User: The target is the bacterial chromosome partition protein Smc.

Target sequence: MDKEMIGIIREVLKEELEPIKKDIQILKNDIKEIKRGQNEIKTIISELEPSNANRNLELLNEIREVRRELNTVEIVTSKNWNEIARLKAVK

Starting binder: SHNEKAKRAIELIKQIIALIQEIIELLEKILRLLKKNPGNPEIKKLFEKSEKLNAEAVEILKEAEAS

All structures discussed here, and all gains, losses and neutral effects, are computed rather than measured. What does A6L+I13W+F47D+V58M do to the binder?

Model: It is predicted to bind far worse, with no reliable placement on the target. Binder I13 originally packs against target I24, L27 and T77, and binder F47 against target Q38, I41, K42 and I45. Tryptophan may crowd the first patch, while aspartate brings charge to the second.

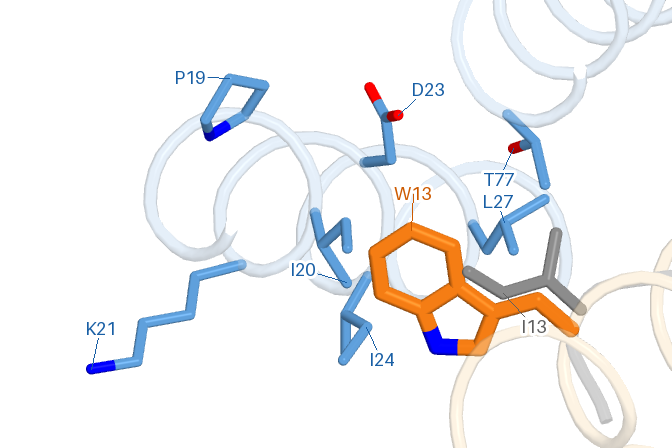
I13W near target I24, L27 and T77, with the old side chain gray, the new one orange and target residues blue. Only one of the repeated predictions is pictured each time, with dashes for its possible hydrogen bonds; a bond that most other predictions lack is treated as absent in the text.

User: What about I13Y+L27Y+N54Y+A64W?

Model: The predicted effect is strongly negative, again without a trustworthy pose. Binder I13 and A64 both meet target I24, while binder L27 rests against target Q38, I41 and I63. These sites may lack room for aromatic rings.

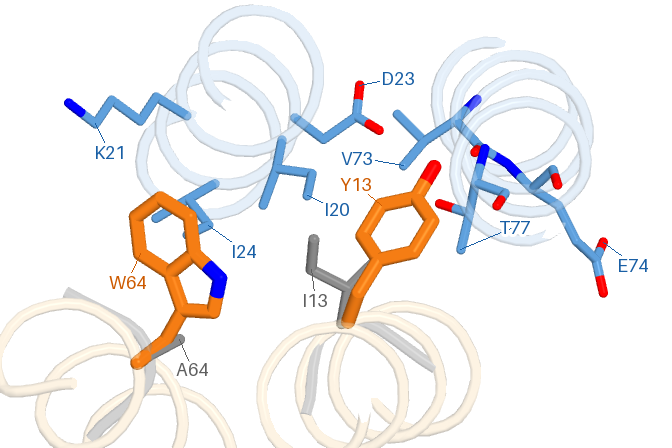
I13Y and A64W overlaid on the earlier pose, near target I20, I24 and T77.

User: And I13L+E51L+A57Q?

Model: This mutant is predicted to destabilize the complex greatly. Binder L13 keeps target I24 and L27 but loses T77, and binder L51 packs against target Q38. Binder Q57 still meets target I31, but binder I20 no longer does, so the longer glutamine may disturb nearby packing.

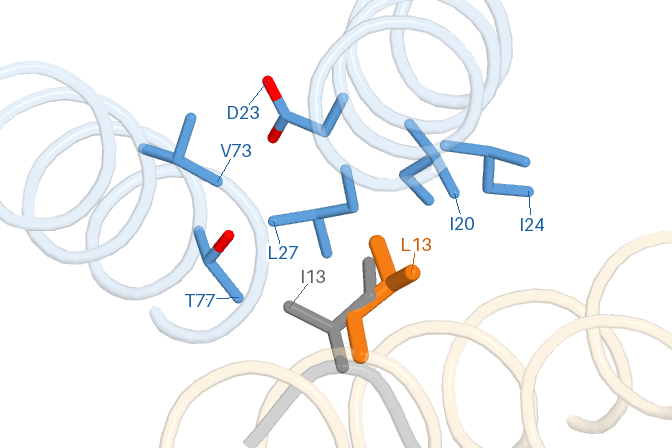
I13L beside target I24, L27 and T77.

User: How does F47L+E59A fare?

Model: It is predicted to be neutral, so the starting sequence remains the working design. Binder L47 retains target Q38, I41 and K42 while losing I45, suggesting that a smaller hydrophobic residue can serve here. Binder position 59 makes no lasting contact either way.

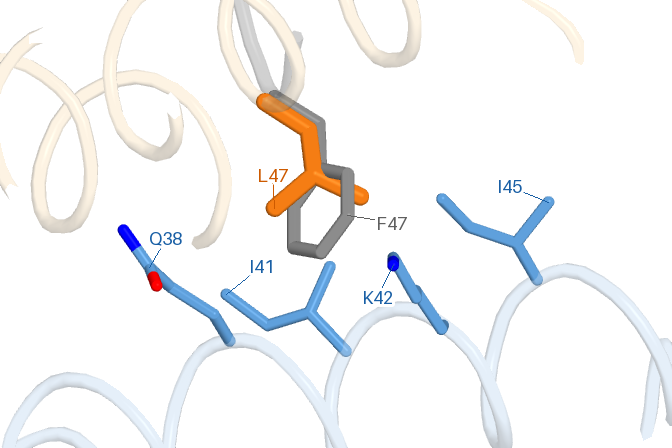
F47L beside target Q38, I41, K42 and I45.

User: What happens with K14R+Q21R+L61A?

Model: It is predicted to bind better and becomes the working design. Binder Q21 only grazes the target, whereas R21 hydrogen-bonds to target N71 and forms a salt bridge with E74. Binder position 14 moves from target T77 to W81, and L61A loosens contact with target K28 and I31. The long, positive R21 plausibly helps, though its contribution is not isolated.

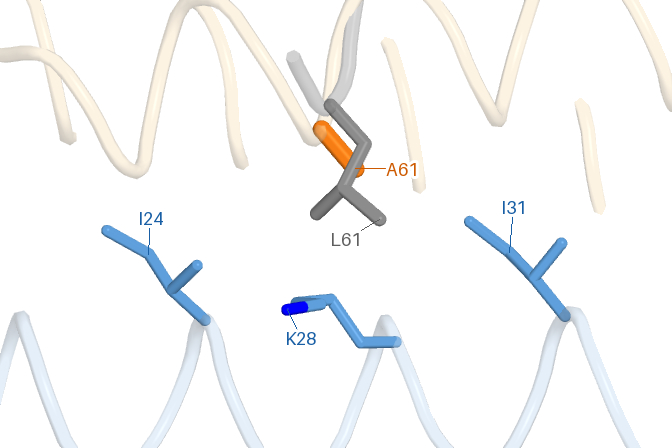
L61A near target I24, K28 and I31.

User: What does I16A+E51I do?

Model: No appreciable change is predicted, and it is not kept. Binder A16 largely lets go of target L27, and binder position 51 trades salt bridges with target K35 and K42 for packing against Q38. Those contacts may be dispensable, or the changes may offset each other.

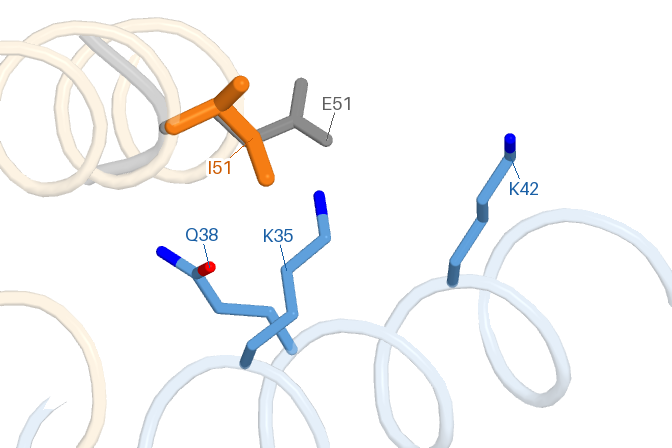
E51I beside target K35, Q38 and K42.

User: How about I20W+R21Q+I23M+L31H?

Model: It is predicted to be highly deleterious, with no dependable pose. Binder I20 sits between target I31 and L70, where tryptophan may not fit. R21Q also removes the charge paired with target E74, and L31H puts a polar ring where leucine meets target I41 and L59.

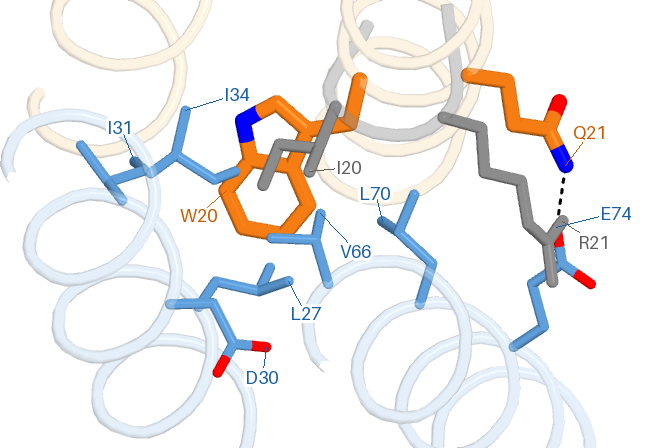
I20W and R21Q near target I31, L70 and E74.

User: And I10P+L31S?

Model: The pair is predicted to bind worse. Binder I10 contacts target I20, T77, N80 and W81, but proline keeps only W81 and may distort the helix. Binder S31 hydrogen-bonds to target N56 while giving up leucine's hydrophobic contacts with target I41 and L59.

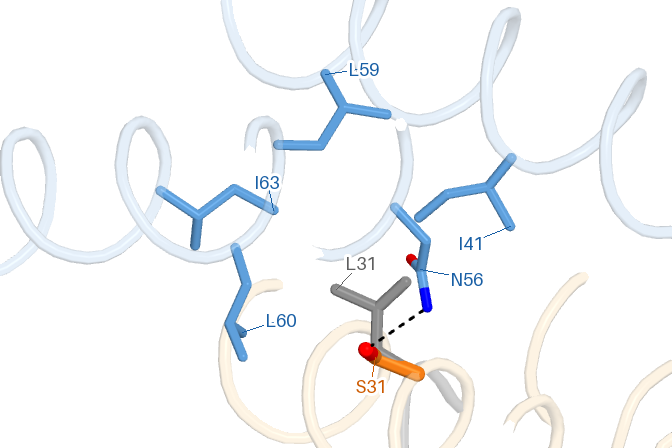
L31S near target I41, N56 and L59.

User: What comes of A9K+I10N+I17N+A57Y?

Model: It is predicted to destabilize the complex severely, leaving the binder's placement uncertain. Binder I17 normally lies against target L27, L70, V73 and E74. Polar asparagines there and at binder position 10 probably suit the largely hydrophobic surface poorly.

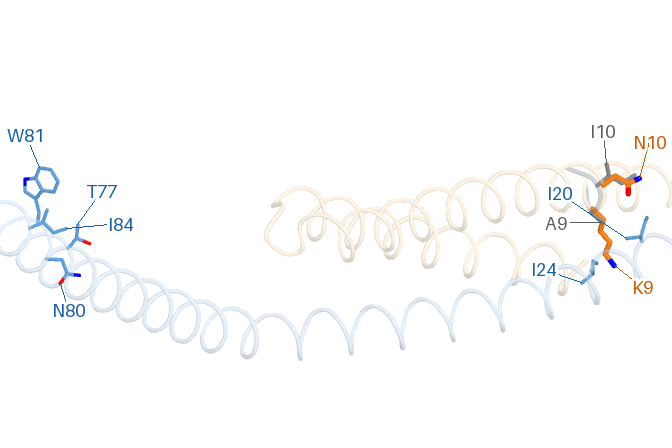
I10N and A9K near target I20, T77, N80 and W81.

User: What about I30F+A61P?

Model: This mutant is predicted to bind much worse, and no convincing pose emerges. Both original residues only brush the target, so their contacts explain little. Proline may disrupt the binder's second helix.

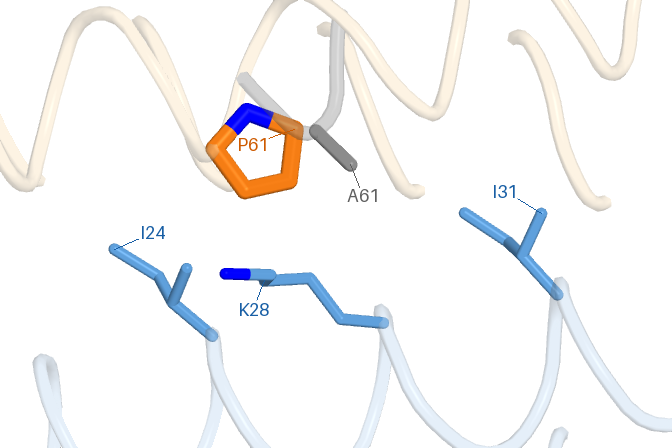
A61P near target I24, K28 and I31.

User: How does I23L+K44L compare?

Model: Its predicted effect is strongly negative. Binder position 23 still meets target I34, while position 44 mostly loses target I45. Binder I24, E28 and L31 lose target I34, L60 and N56, respectively. These modest changes do not readily explain so large a drop.

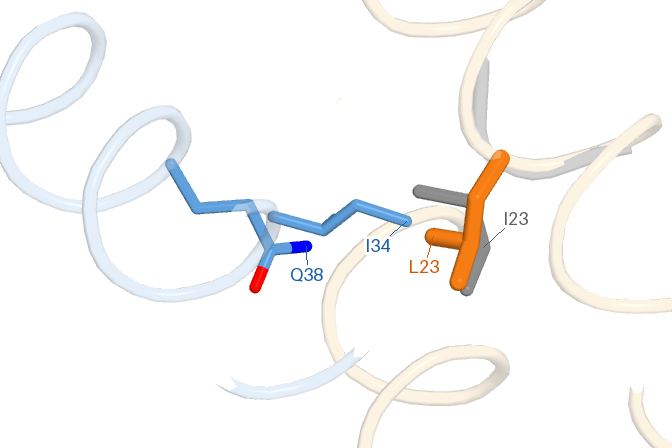
I23L near target I34 and Q38, with the old binder overlaid on the new pose.

User: And I13V+I17M+E28R+L31M?

Model: It is predicted to be deleterious, and the binder shifts. Binder E28 pairs with target R67, whereas R28 reaches target N71 and E74. Binder V13 and M17 pick up target I84 and W81, respectively, and binder M31 exchanges target N56 and L59 for I63 and V66. The charge reversal may encourage this slide.

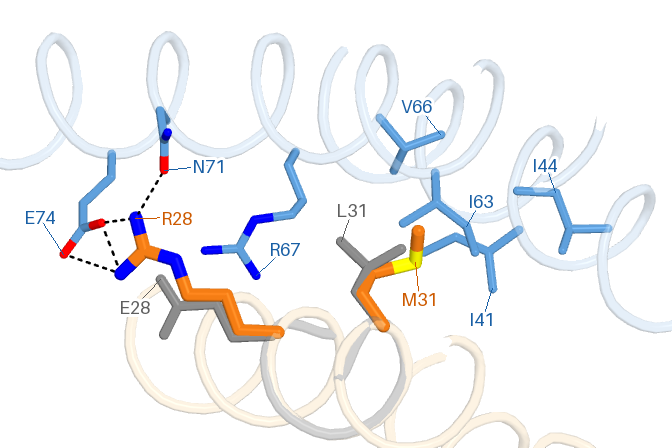
L31M and E28R near target I63, R67 and E74, with the old binder overlaid on the new pose.

User: What does E28V+I30L+L31V do?

Model: It is predicted to bind far worse, also in a shifted pose. Binder V28 loses target L60 and the R67 salt bridge, and binder V31 meets target I63 instead of I41, N56 and L59. The short valines may be unable to anchor this end of the helix.

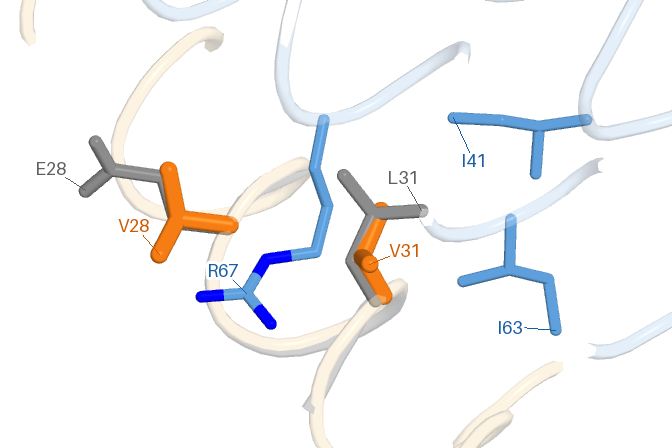
L31V and E28V near target I41, I63 and R67, with the old binder overlaid on the new pose.

User: What about N3M+A6I+I24L?

Model: The predicted effect is neutral, so the working design stays. Binder L24 contacts target I34, I63, V66 and R67, just as isoleucine does. Binder M3 meets target I84 and binder I6 adds target I20, without evident net benefit.

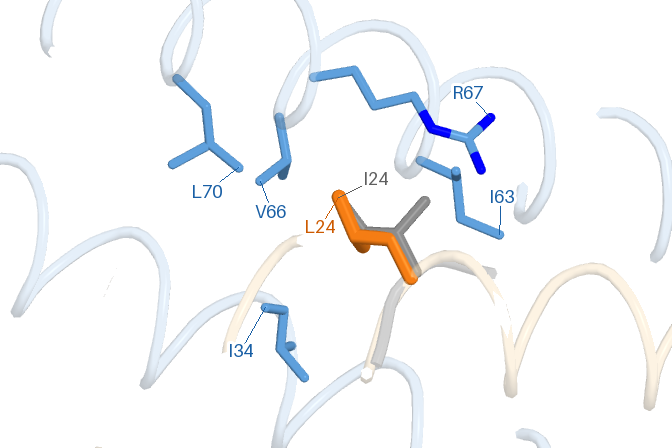
I24L among target I34, I63, V66 and R67.

User: How does I20L+K52E fare?

Model: It is predicted to stabilize the complex, and both mutations are carried forward. Binder L20 keeps target I31 and L70 and adds I34, while binder I16 gains target I31. Leucine's shape may fit this hydrophobic patch better. Binder position 52 has no persistent contact, though an indirect charge effect remains possible.

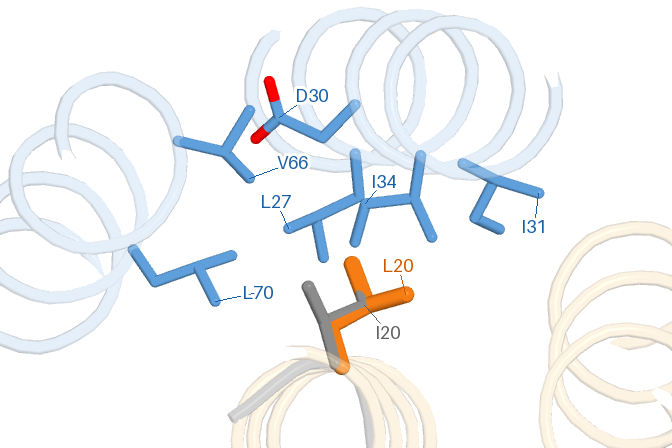
I20L among target I31, I34 and L70.

User: And K7A+I17K+N54L?

Model: This mutant is predicted to bind worse. Binder K17 hydrogen-bonds to the backbone of target V73 but loses L70 and E74, and binder I10 loses target N80 and W81. Binder A7 retains target W81. Burying lysine's charge may outweigh the new packing of binder L54 against target I31, I34, K35 and Q38.

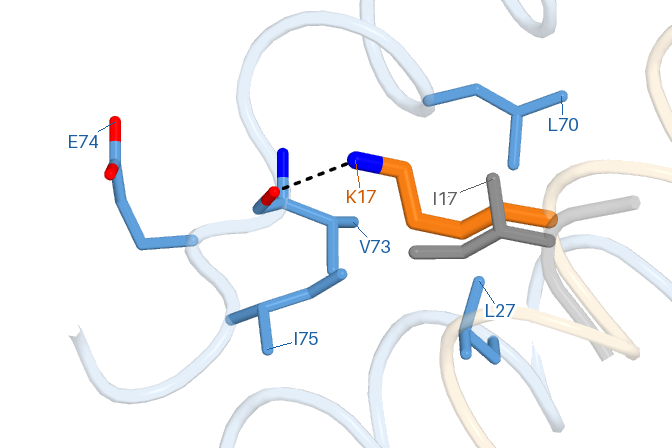
I17K near target L27, L70, V73 and E74.

User: What happens with A9K+I24L+E25D+I60A?

Model: It is predicted to be beneficial and becomes the working design. Binder K9 lies against target I20 and I24, presumably through its hydrocarbon stem, where alanine only skims I20. Binder D25 forms a salt bridge with target R67, which glutamate scarcely touches. Binder position 24 keeps its partners, and position 60 stays off the interface. The new contacts may explain the gain, but no mutation is isolated.

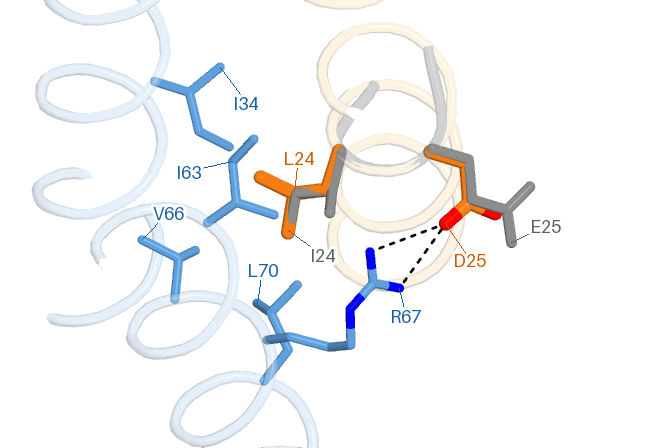
I24L and E25D near target I34, I63, V66 and R67.

User: What about H2V+L24I+L31A+A64G?

Model: It is predicted to destabilize the complex greatly, and the pose moves. Binder position 24 loses target I63, V66 and R67, and binder A31 loses leucine's packing against target I41, L59 and L60. Binder V2 hardly reaches target L13, and binder G64 loses target I24. Since earlier working designs tolerate isoleucine at 24, the other mutations are likelier causes.

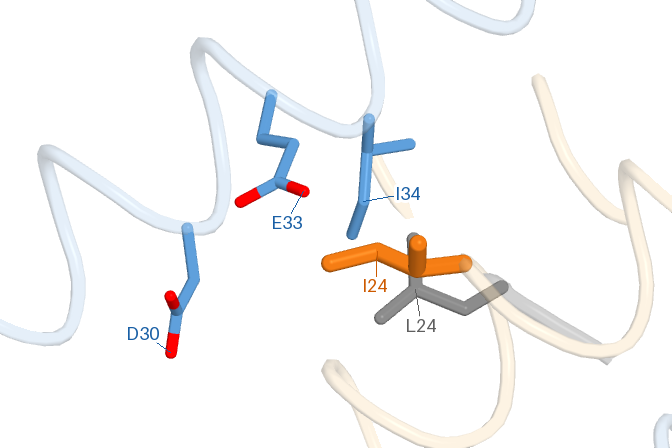
L24I near target D30, E33 and I34, with the old binder overlaid on the new pose.

User: Which design is best overall?

Model: The one carrying A9K+K14R+I20L+Q21R+I24L+E25D+K52E+I60A+L61A, which is predicted to bind far better than the start.

Final binder: SHNEKAKRKIELIRQIIALLREILDLLEKILRLLKKNPGNPEIKKLFEKSEELNAEAVEAAKEAEAS

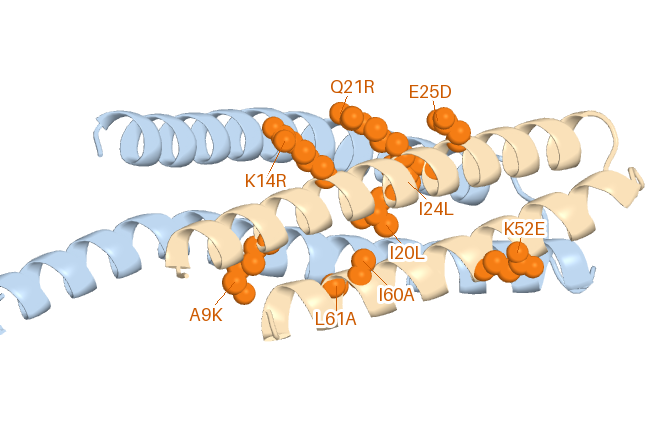
The whole final complex, with the target pale blue, the binder pale orange and side chains that differ from the start as orange spheres.

User: What does this target want from a binder?

Model: The predictions favor an aliphatic stripe along the binder's first helix: isoleucine at 10, 13 and 17, leucine at 20, 27 and 31, and either at 24. Beside it, they favor complementary charges, with binder R21 facing target E74 and binder D25 and E28 facing target R67. On the second helix, phenylalanine or leucine at 47 covers target I41, and binder S50 hydrogen-bonds to target Q38.

They disfavor bulky aromatics or polar residues within the stripe, shortening binder L31, removing the negative charge at 28, and proline in either helix. Because the mutations come in groups, these preferences for individual positions remain inferences.